Mutating a Nanobody Against an OmpR/PhoB-Type Domain

The target is an OmpR/PhoB-type domain-containing protein from Bacillales, and the sequence used here may be just one domain of it. The site combines a helical surface rich in charged residues with neighbouring strands and a loop bearing a tryptophan.

Target sequence: MSALLRRRTPKSTIEVDGLLWDEDRFELTYGKHFIKLTPKEFLMVGHLMKNTNKVFTREQLIQLIWGFDSETEGRTIDSHVRNVREKIRQSGFPINDHFITVWGMGYKWIHEME

Starting binder, a nanobody of 124 residues: QVQLQESGGGLVQAGGSLRLSCTVSGRVRRHDAIGWFRQAAGKGREFVAAMTSGGDSTYHTDSVKGRFTISKDSAKNTMYLQMNSLKPEDTAVYYCAHLRAPSYSIRESDVDNWGQGTQVTVSS

The two are predicted to dock like this:
């Protein structure tokens, strides 16, 4: 694997342990499994995967996905996270080891075993 | 199949303390949660406190924050709820609960496995 090639090619994809997020195709896949997400869910997953180990507050996720003037409450984000986790879990990807709840703060994505 | 066994309930006077135990058997992943719900007579089960199985994160509902502390003994596969400054309003059946994918806000419907419950009664 060449780090030089990665620096010179515009990236539209992110891959973590076989979970592939493709911005250009608007597709999330695990192996041969297509994971159907709503547009908002897809964008949320992408933001988290791009920023591994960073904790996003529920308010930050609302702002990133629904905008600053959204009336969306934090419980609405929690419902979206539940839906996303379930959809990804159905593909066989071990989402519970990656998409982590941090009580008191928000949510984060991790991709390394601790 | 995850199995949960509560113990430690009983009768205590207001202002007193009690420690509940939940012994956990079966497969529980590091980022799963083990926690406590309670059910007062005539009411639904409400969330009290939870901890991720790995011990990385805890959460307490506002009405018990500062009075109740959740902890674990990994060698014994046991989670504890230390309840201090007990009030009559804390009287309920307390249930240990297992959640495979805890969300930030926890609902009764998020629970994957329940214990049998242990009665806590706080007299005035």
């Amino acid at each position: 694997m060449s780090a030089l090639l990665r620096r010179r090619t515009p990236k539209s994809t992110i891959e973590v342990d076989g979970l592939l997020w493709d911005e250009d195709r608007f597709e999330l896949t695990y192996g041969k499994h297509f994971i159907k997400l709503t547009p908002k869910e897809f964008l949320m997953v992408g933001h988290l995967m791009k920023n591994t180990n960073k904790v996003f507050t529920r308010e930050q996720l609302i702002q990133l996905i629904w905008g600053f003037d959204s009336e969306t409450e934090g419980r609405t984000i929690d419902s979206h996270v539940r839906n996303v986790r379930e959809k990804i879990r159905q593909s066989g990807f071990p989402i519970n080891d990656h998409f982590i709840t941090v009580w008191g703060m928000g949510y984060k994505w991790i991709h390394e075993m601790e | 199949q995850v199995q949960l066994q509560e113990s430690g309930g009983g009768l205590v006077q207001a202002g007193g303390s009690l420690r509940l135990s939940c012994t956990v058997s079966g497969r529980v992943r590091r980022h799963d949660a083990i926690g406590w719900f309670r059910q007062a007579a005539g009411k639904g089960r409400e969330f009290v406190a939870a901890m991720t199985s790995g011990g990385d994160s805890t959460y307490h509902t506002d009405s018990v924050k500062g009075r109740f502390t959740i902890s674990k003994d990994s060698a014994k596969n046991t989670m504890y709820l230390q309840m201090n400054s007990l009030k009559p309003e804390d009287t309920a059946v307390y249930y240990c609960a297992h959640l495979r994918a805890p969300s930030y806000s926890i609902r009764e419907s998020d629970v994957d496995n329940w214990g049998q419950g242990t009665q806590v009664t706080v007299s005035s």

Every structure and outcome here is predicted, and none rests on a binding measurement. Residues are numbered sequentially along each chain, not by an antibody scheme.

In the starting model, all three binding loops (CDR1, CDR2 and CDR3) gather around target Trp103. CDR3 also reaches target Arg58, Asp78, Arg82 and Arg85 in the helices. Each mutant is made from, and compared with, the best design so far, called the template.

1. Q: Binder Ser57, in CDR2, hydrogen-bonds to the backbone of target Trp103. Does asparagine in place of Ser57 strengthen the binder's predicted hold on the target?
A: Yes, predicted binding strengthens, and this mutant becomes the template. Asparagine keeps the hydrogen bond and also rests against target Val102 and Trp103. Its longer reach probably adds contact without sacrificing the polar link.

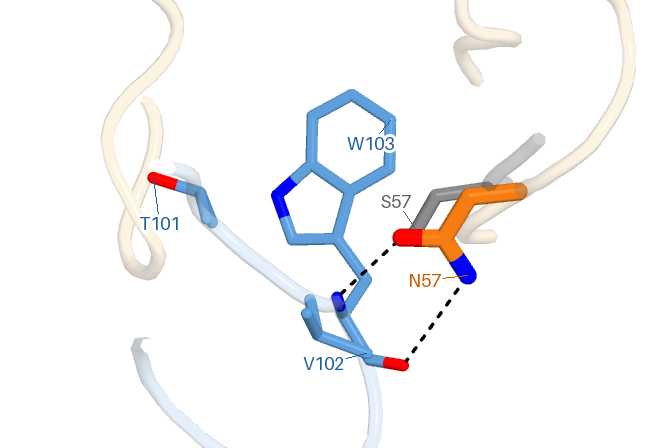
Asparagine (orange) in place of Ser57 (gray), with target Thr101, Val102 and Trp103 (blue). Dashes in these pictures mark polar contacts in a single prediction; the text goes by what most predictions agree on, which may be fewer bonds.

2. Q: Binder Tyr104, in CDR3, lies against target Arg58, Thr101 and the stretch from Trp103 to Tyr107, hydrogen-bonding to the backbone of target Gly104. Is leucine in place of Tyr104 likely to make the binder stickier?
A: No, predicted binding is about the same, and the template stays. Leucine loses target Gly104 and Met105, and binder Asn57 slips off target Val102. Most of the packing survives, as does a backbone hydrogen bond to target Tyr107, suggesting that hydrophobic bulk can stand in for the ring and hydroxyl.

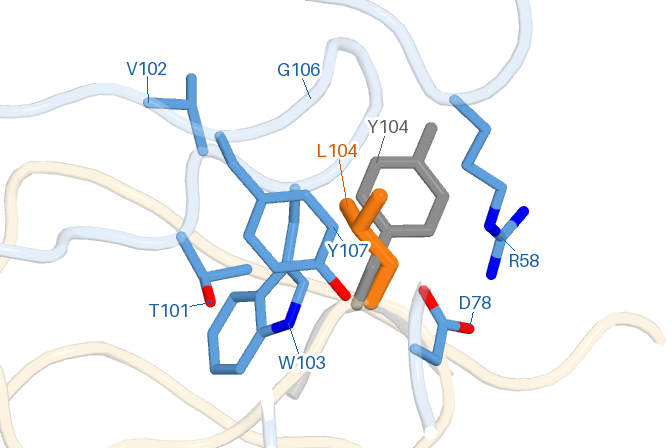
Leucine in place of Tyr104, with target Arg58, Thr101, Trp103 and Tyr107.

3. Q: Consider the same binder tyrosine, nestled between target Arg58 and the Trp103 loop. Is glutamate in place of Tyr104 likely to harm binding?
A: Yes, it is predicted to be harmful, so we keep the template. Glutamate hydrogen-bonds to the backbone of target Gly104, Met105 and Gly106 but packs less widely. The new bonds probably fail to repay the cost of drawing a charge out of water.

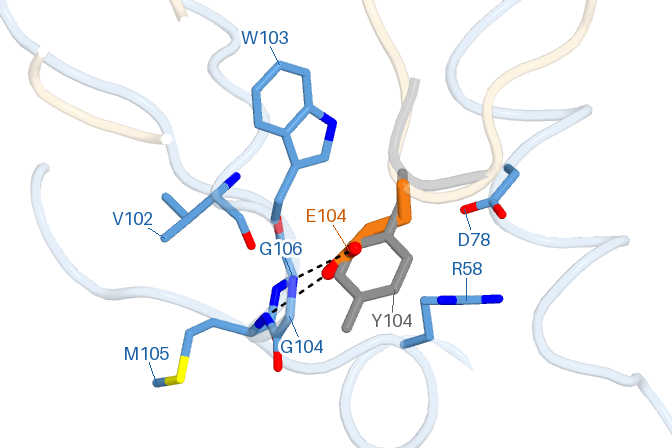
Glutamate in place of Tyr104, with target Arg58, Gly104, Met105 and Gly106.

4. Q: Binder Ala33, in CDR1, touches target Trp103. Does serine in place of Ala33 weaken or strengthen the modelled association?
A: It weakens it greatly in the model, and the mutant is dropped. No reliable bound arrangement emerges, so there are no contacts to explain the loss. A hydroxyl may be unwelcome so close to the tryptophan ring.

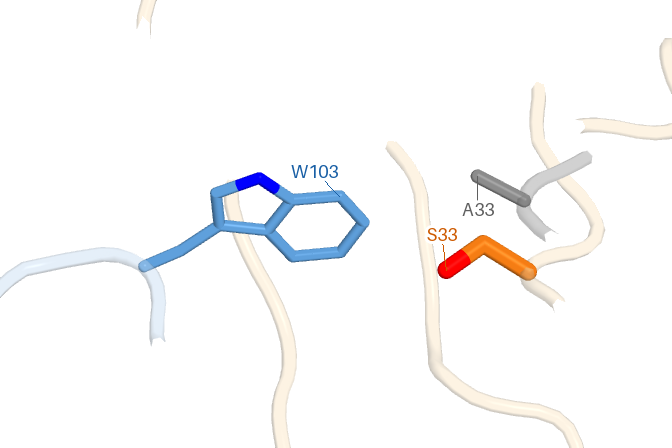
Serine in place of Ala33, with target Trp103.

5. Q: Binder Ser105, in CDR3, hydrogen-bonds to target Asp78 through its side chain and makes backbone hydrogen bonds with target Asp78 and Arg82. Does proline in place of Ser105 bring stronger predicted binding than the template's?
A: No, predicted binding weakens sharply, and the template stands. The binder can no longer be placed with confidence. Proline has no amide hydrogen and a rigid ring, which may distort the loop or crowd the target helix.

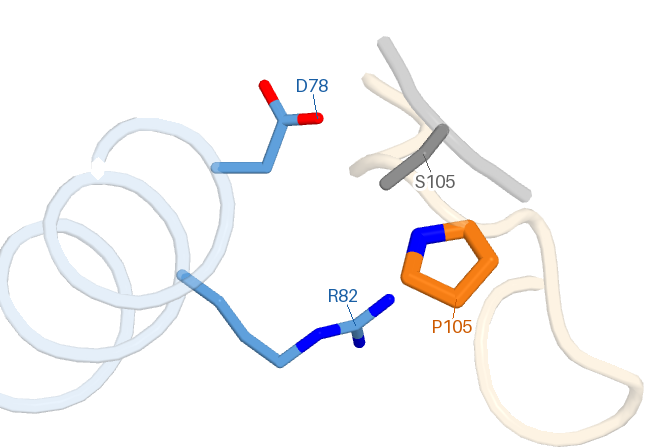
Proline in place of Ser105, with target Asp78 and Arg82.

6. Q: Binder Ala50, in CDR2, also sits against target Trp103. Does isoleucine in place of Ala50 strengthen the computed hold?
A: Yes, computed binding is stronger, and the mutation joins the template. Its partner is still target Trp103, and the larger hydrophobic side chain plausibly fills the space beside that ring more completely.

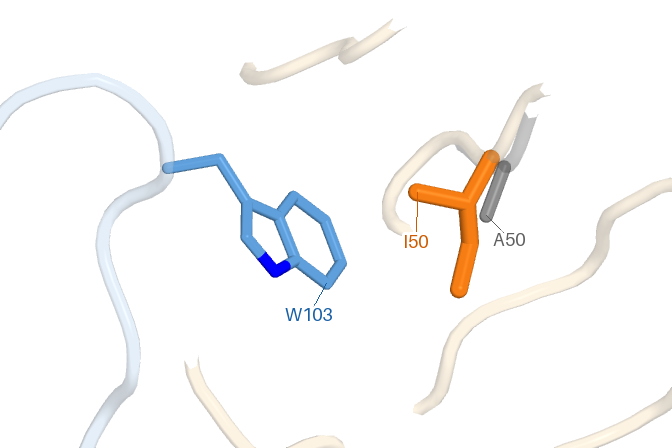
Isoleucine in place of Ala50, with target Trp103.

7. Q: In CDR3, binder Pro102 touches target Trp103 and makes backbone hydrogen bonds with target Arg85 and Thr101. Binder Ser103 hydrogen-bonds to target Arg82, and binder Tyr104 lines the target loop. Are tyrosine in place of Pro102, aspartate in place of Ser103 and isoleucine in place of Tyr104 together likely to make the binder stickier?
A: No, it is predicted to be far less sticky, and none is kept. The model finds no trustworthy complex. Changing three consecutive contact residues may reshape CDR3, but we cannot assign the blame to any one.

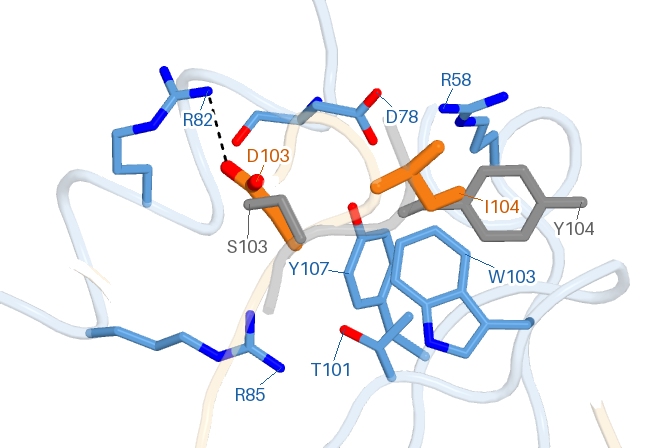
Isoleucine in place of Tyr104 and aspartate in place of Ser103, with target Arg58, Arg82, Arg85 and Trp103.

8. Q: Binder Tyr104 has the positively charged target Arg58 among its packing partners. Is aspartate in place of Tyr104 likely to be harmful?
A: Yes, the predicted harm is large, and the template is unchanged. Aspartate forms a salt bridge with target Arg58, but its packing shrinks to that residue and target Tyr107. The charge pair and some new contacts elsewhere apparently cannot make up for the missing bulk.

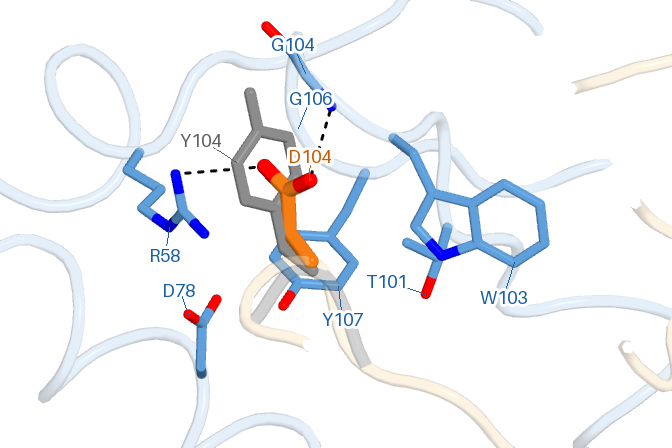
Aspartate in place of Tyr104, with target Arg58, Gly104 and Tyr107.

9. Q: Binder Tyr104 offers the target loop both a ring and a hydroxyl. Does serine in place of Tyr104 weaken or strengthen the predicted association?
A: Predicted association is much weaker, so tyrosine stays. Serine hydrogen-bonds to target Arg58 and Asp78 but packs only against target Gly106 and Tyr107, while binder Asn57 and Ser105 lose hydrogen bonding. Serine is uncharged, so lost bulk looks like a problem in its own right.

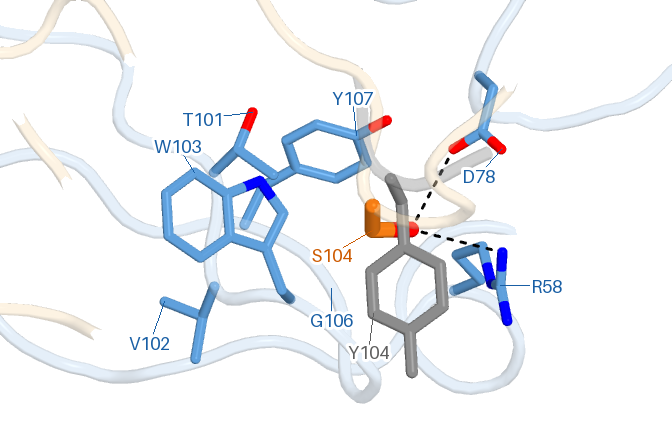
Serine in place of Tyr104, with target Arg58, Asp78, Gly106 and Tyr107.

10. Q: Binder Ser103 touches and hydrogen-bonds to target Arg82, and has a backbone hydrogen bond with target Trp103. Does aspartate in place of Ser103, alone, bring stronger computed binding than the template's?
A: No, computed binding weakens, and the mutant is set aside. Aspartate gains salt bridges with target Arg82 and Arg85, yet the next two binder residues lose their backbone hydrogen bonds with target Tyr107, Asp78 and Arg82. The new pairing may pull the loop out of its seat.

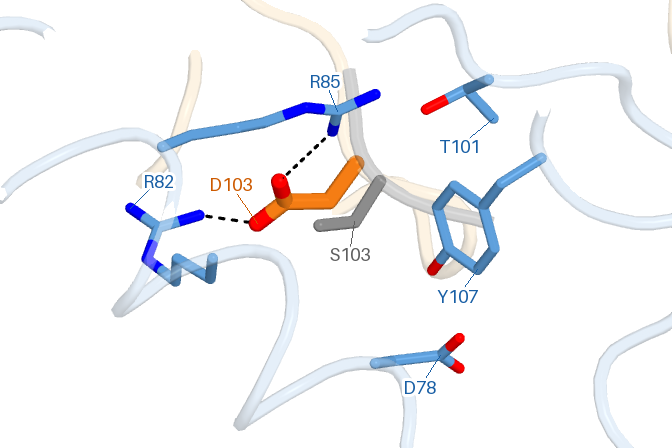
Aspartate in place of Ser103, with target Asp78, Arg82, Arg85 and Tyr107.

11. Q: In CDR2, binder Thr58 grazes target Trp103 and binder Tyr59 leans on it, while in CDR3 Ser103 meets target Arg82. Do isoleucine in place of Thr58, proline in place of Tyr59 and tyrosine in place of Ser103 strengthen the predicted hold?
A: No, predicted binding is far weaker, and all three are discarded. No convincing placement of the binder is found. Proline could disturb the CDR2 backbone and tyrosine could crowd the target helix, but their effects cannot be separated.

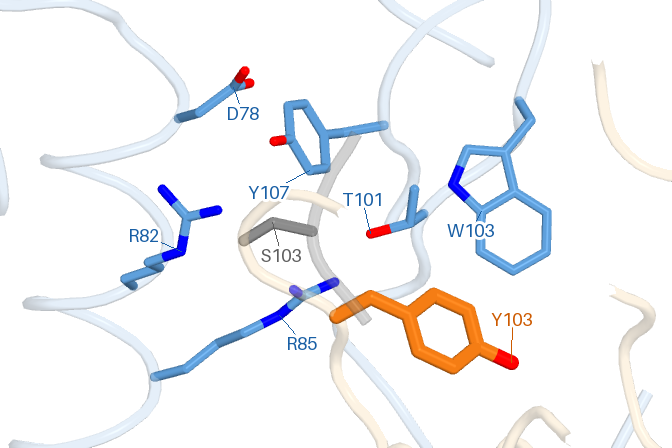
Tyrosine in place of Ser103, laid onto the template's pose, with target Asp78, Arg82 and Arg85.

12. Q: Return to binder Ser103 and its contact with target Arg82. Is threonine in place of Ser103 likely to make the binder stickier?
A: Yes, it is predicted to be stickier, and this is our new template. Threonine packs against target Asp78 as well as Arg82, although hydrogen bonds to that arginine from binder positions 103 and 105 drop away. Binder Ser105 gains a hydrogen bond to target Arg58, and binder Tyr104 leaves target Thr101. The added methyl group probably improves the fit against the helix.

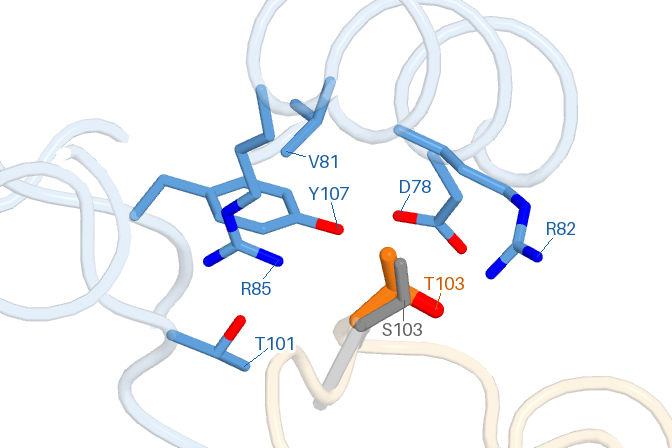
Threonine in place of Ser103, with target Asp78, Val81 and Arg82.

13. Q: Binder Pro102 rests on target Trp103, with backbone hydrogen bonds to target Arg85 and Thr101. Is isoleucine in place of Pro102 likely to harm binding?
A: Yes, it is predicted to be very harmful, and proline stays. Isoleucine keeps the same contacts, so they do not explain the drop. Elsewhere, binder Asn57 loses its hydrogen bond and its contact with target Val102, and binder Ser105 loses target Arg58. Proline's rigidity may help position the wider interface.

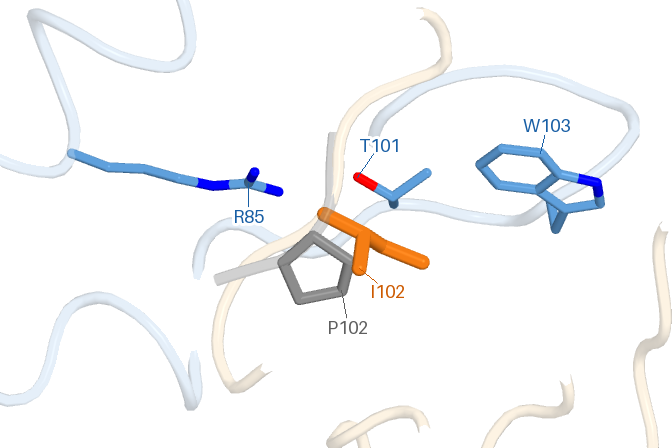
Isoleucine in place of Pro102, with target Arg85, Thr101 and Trp103.

14. Q: Binder Thr58 skims target Trp103, binder Tyr104 lines the target loop, and binder Ser105 hydrogen-bonds to target Arg58 and Asp78. Does a mutant with serine in place of Thr58, leucine in place of Tyr104 and glutamate in place of Ser105 weaken or strengthen the modelled association?
A: It strengthens it in the model, and all three enter the template. Binder Ser58 remains marginal, Leu104 reaches target Thr101, and binder Thr103 gains target Tyr107. Binder Glu105 lies against target Arg75 and keeps the backbone hydrogen bond to target Asp78, despite their like charges. The added packing may account for the gain, but no single mutation can claim it, and leucine alone is about neutral on an earlier template.

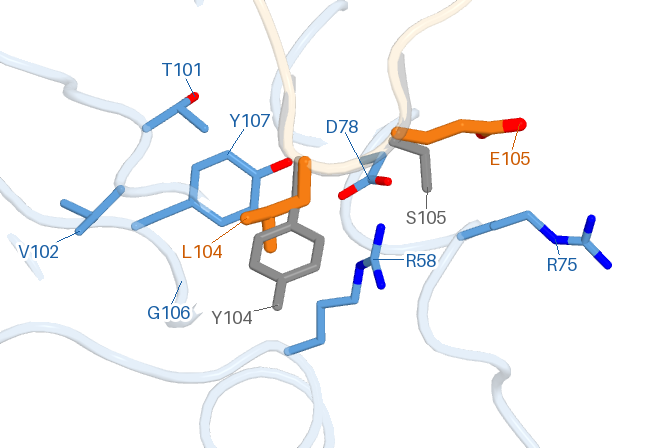
Leucine in place of Tyr104 and glutamate in place of Ser105, with target Arg58, Arg75, Asp78 and Tyr107.

15. Q: Binder Tyr59 leans on target Trp103. Does glutamine in place of Tyr59 bring stronger predicted binding than the template's?
A: No, predicted binding roughly matches the template, which we keep. Glutamine still touches the tryptophan, and binder Ala101 gains a backbone hydrogen bond with target Arg85. An aromatic ring seems optional here.

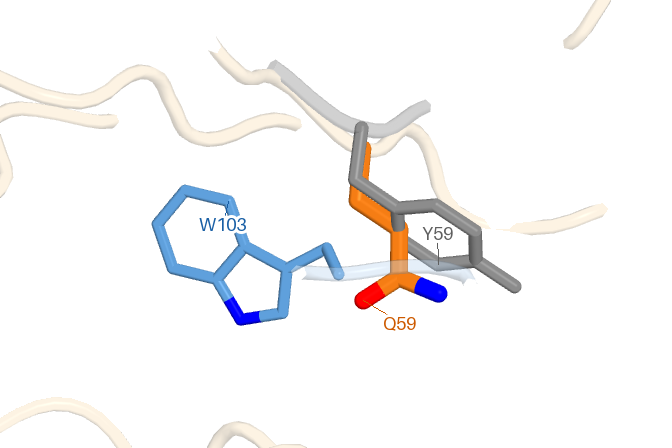
Glutamine in place of Tyr59, with target Trp103.

16. Q: Binder Glu105 touches target Arg75 and has a backbone hydrogen bond with target Asp78. Does aspartate in place of Glu105 strengthen the computed hold?
A: No, computed binding stays roughly where it is, and glutamate remains. Aspartate gives up both contacts but forms a salt bridge with target Arg82. It also packs against the like-charged target Asp78, which binder Thr103 no longer touches. Gains and losses appear to cancel.

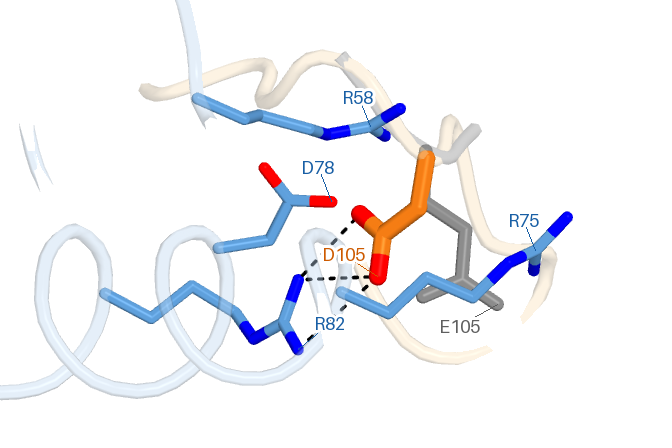
Aspartate in place of Glu105, with target Arg75, Asp78 and Arg82.

The best design overall is mutant 14, which differs from the start by Ile50, Asn57, Ser58, Thr103, Leu104 and Glu105. It is predicted to bind far better than the starting nanobody, and its interface is modelled with confidence.

Final sequence: QVQLQESGGGLVQAGGSLRLSCTVSGRVRRHDAIGWFRQAAGKGREFVAIMTSGGDNSYHTDSVKGRFTISKDSAKNTMYLQMNSLKPEDTAVYYCAHLRAPTLEIRESDVDNWGQGTQVTVSS

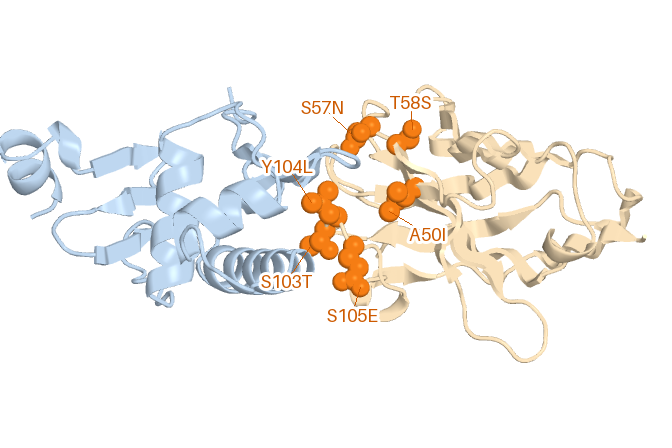
The whole final complex, with the target pale blue, the binder pale orange and the side chains that differ from the start as orange spheres.

So what does this target want from a binder? The predictions favor a close, largely nonpolar enclosure for target Trp103, built from binder Ala33, Ile50, Thr52, Asn57, Tyr59, Pro102 and Ile106. They prefer alanine to serine at binder position 33, a larger hydrophobic side chain at 50, and one that both packs and hydrogen-bonds at 57. Position 59 accepts tyrosine or glutamine.

In CDR3, the predictions favor proline at 102, the small, neutral threonine at 103, and the bulk of leucine or tyrosine at 104. Position 105 accommodates serine, glutamate or aspartate in the settings tried. Salt bridges from binder Arg29 to target Asp97 and from binder Asp110 to target Arg82 appear in both the starting and final models, though no mutant tests them.

The predictions argue against small or acidic residues at binder position 104, aspartate at 103, proline at 105 and giving up the proline at 102. The target's arginines make acidic side chains tempting, but in these models a new salt bridge does not compensate for lost packing or a poorly seated CDR3 backbone.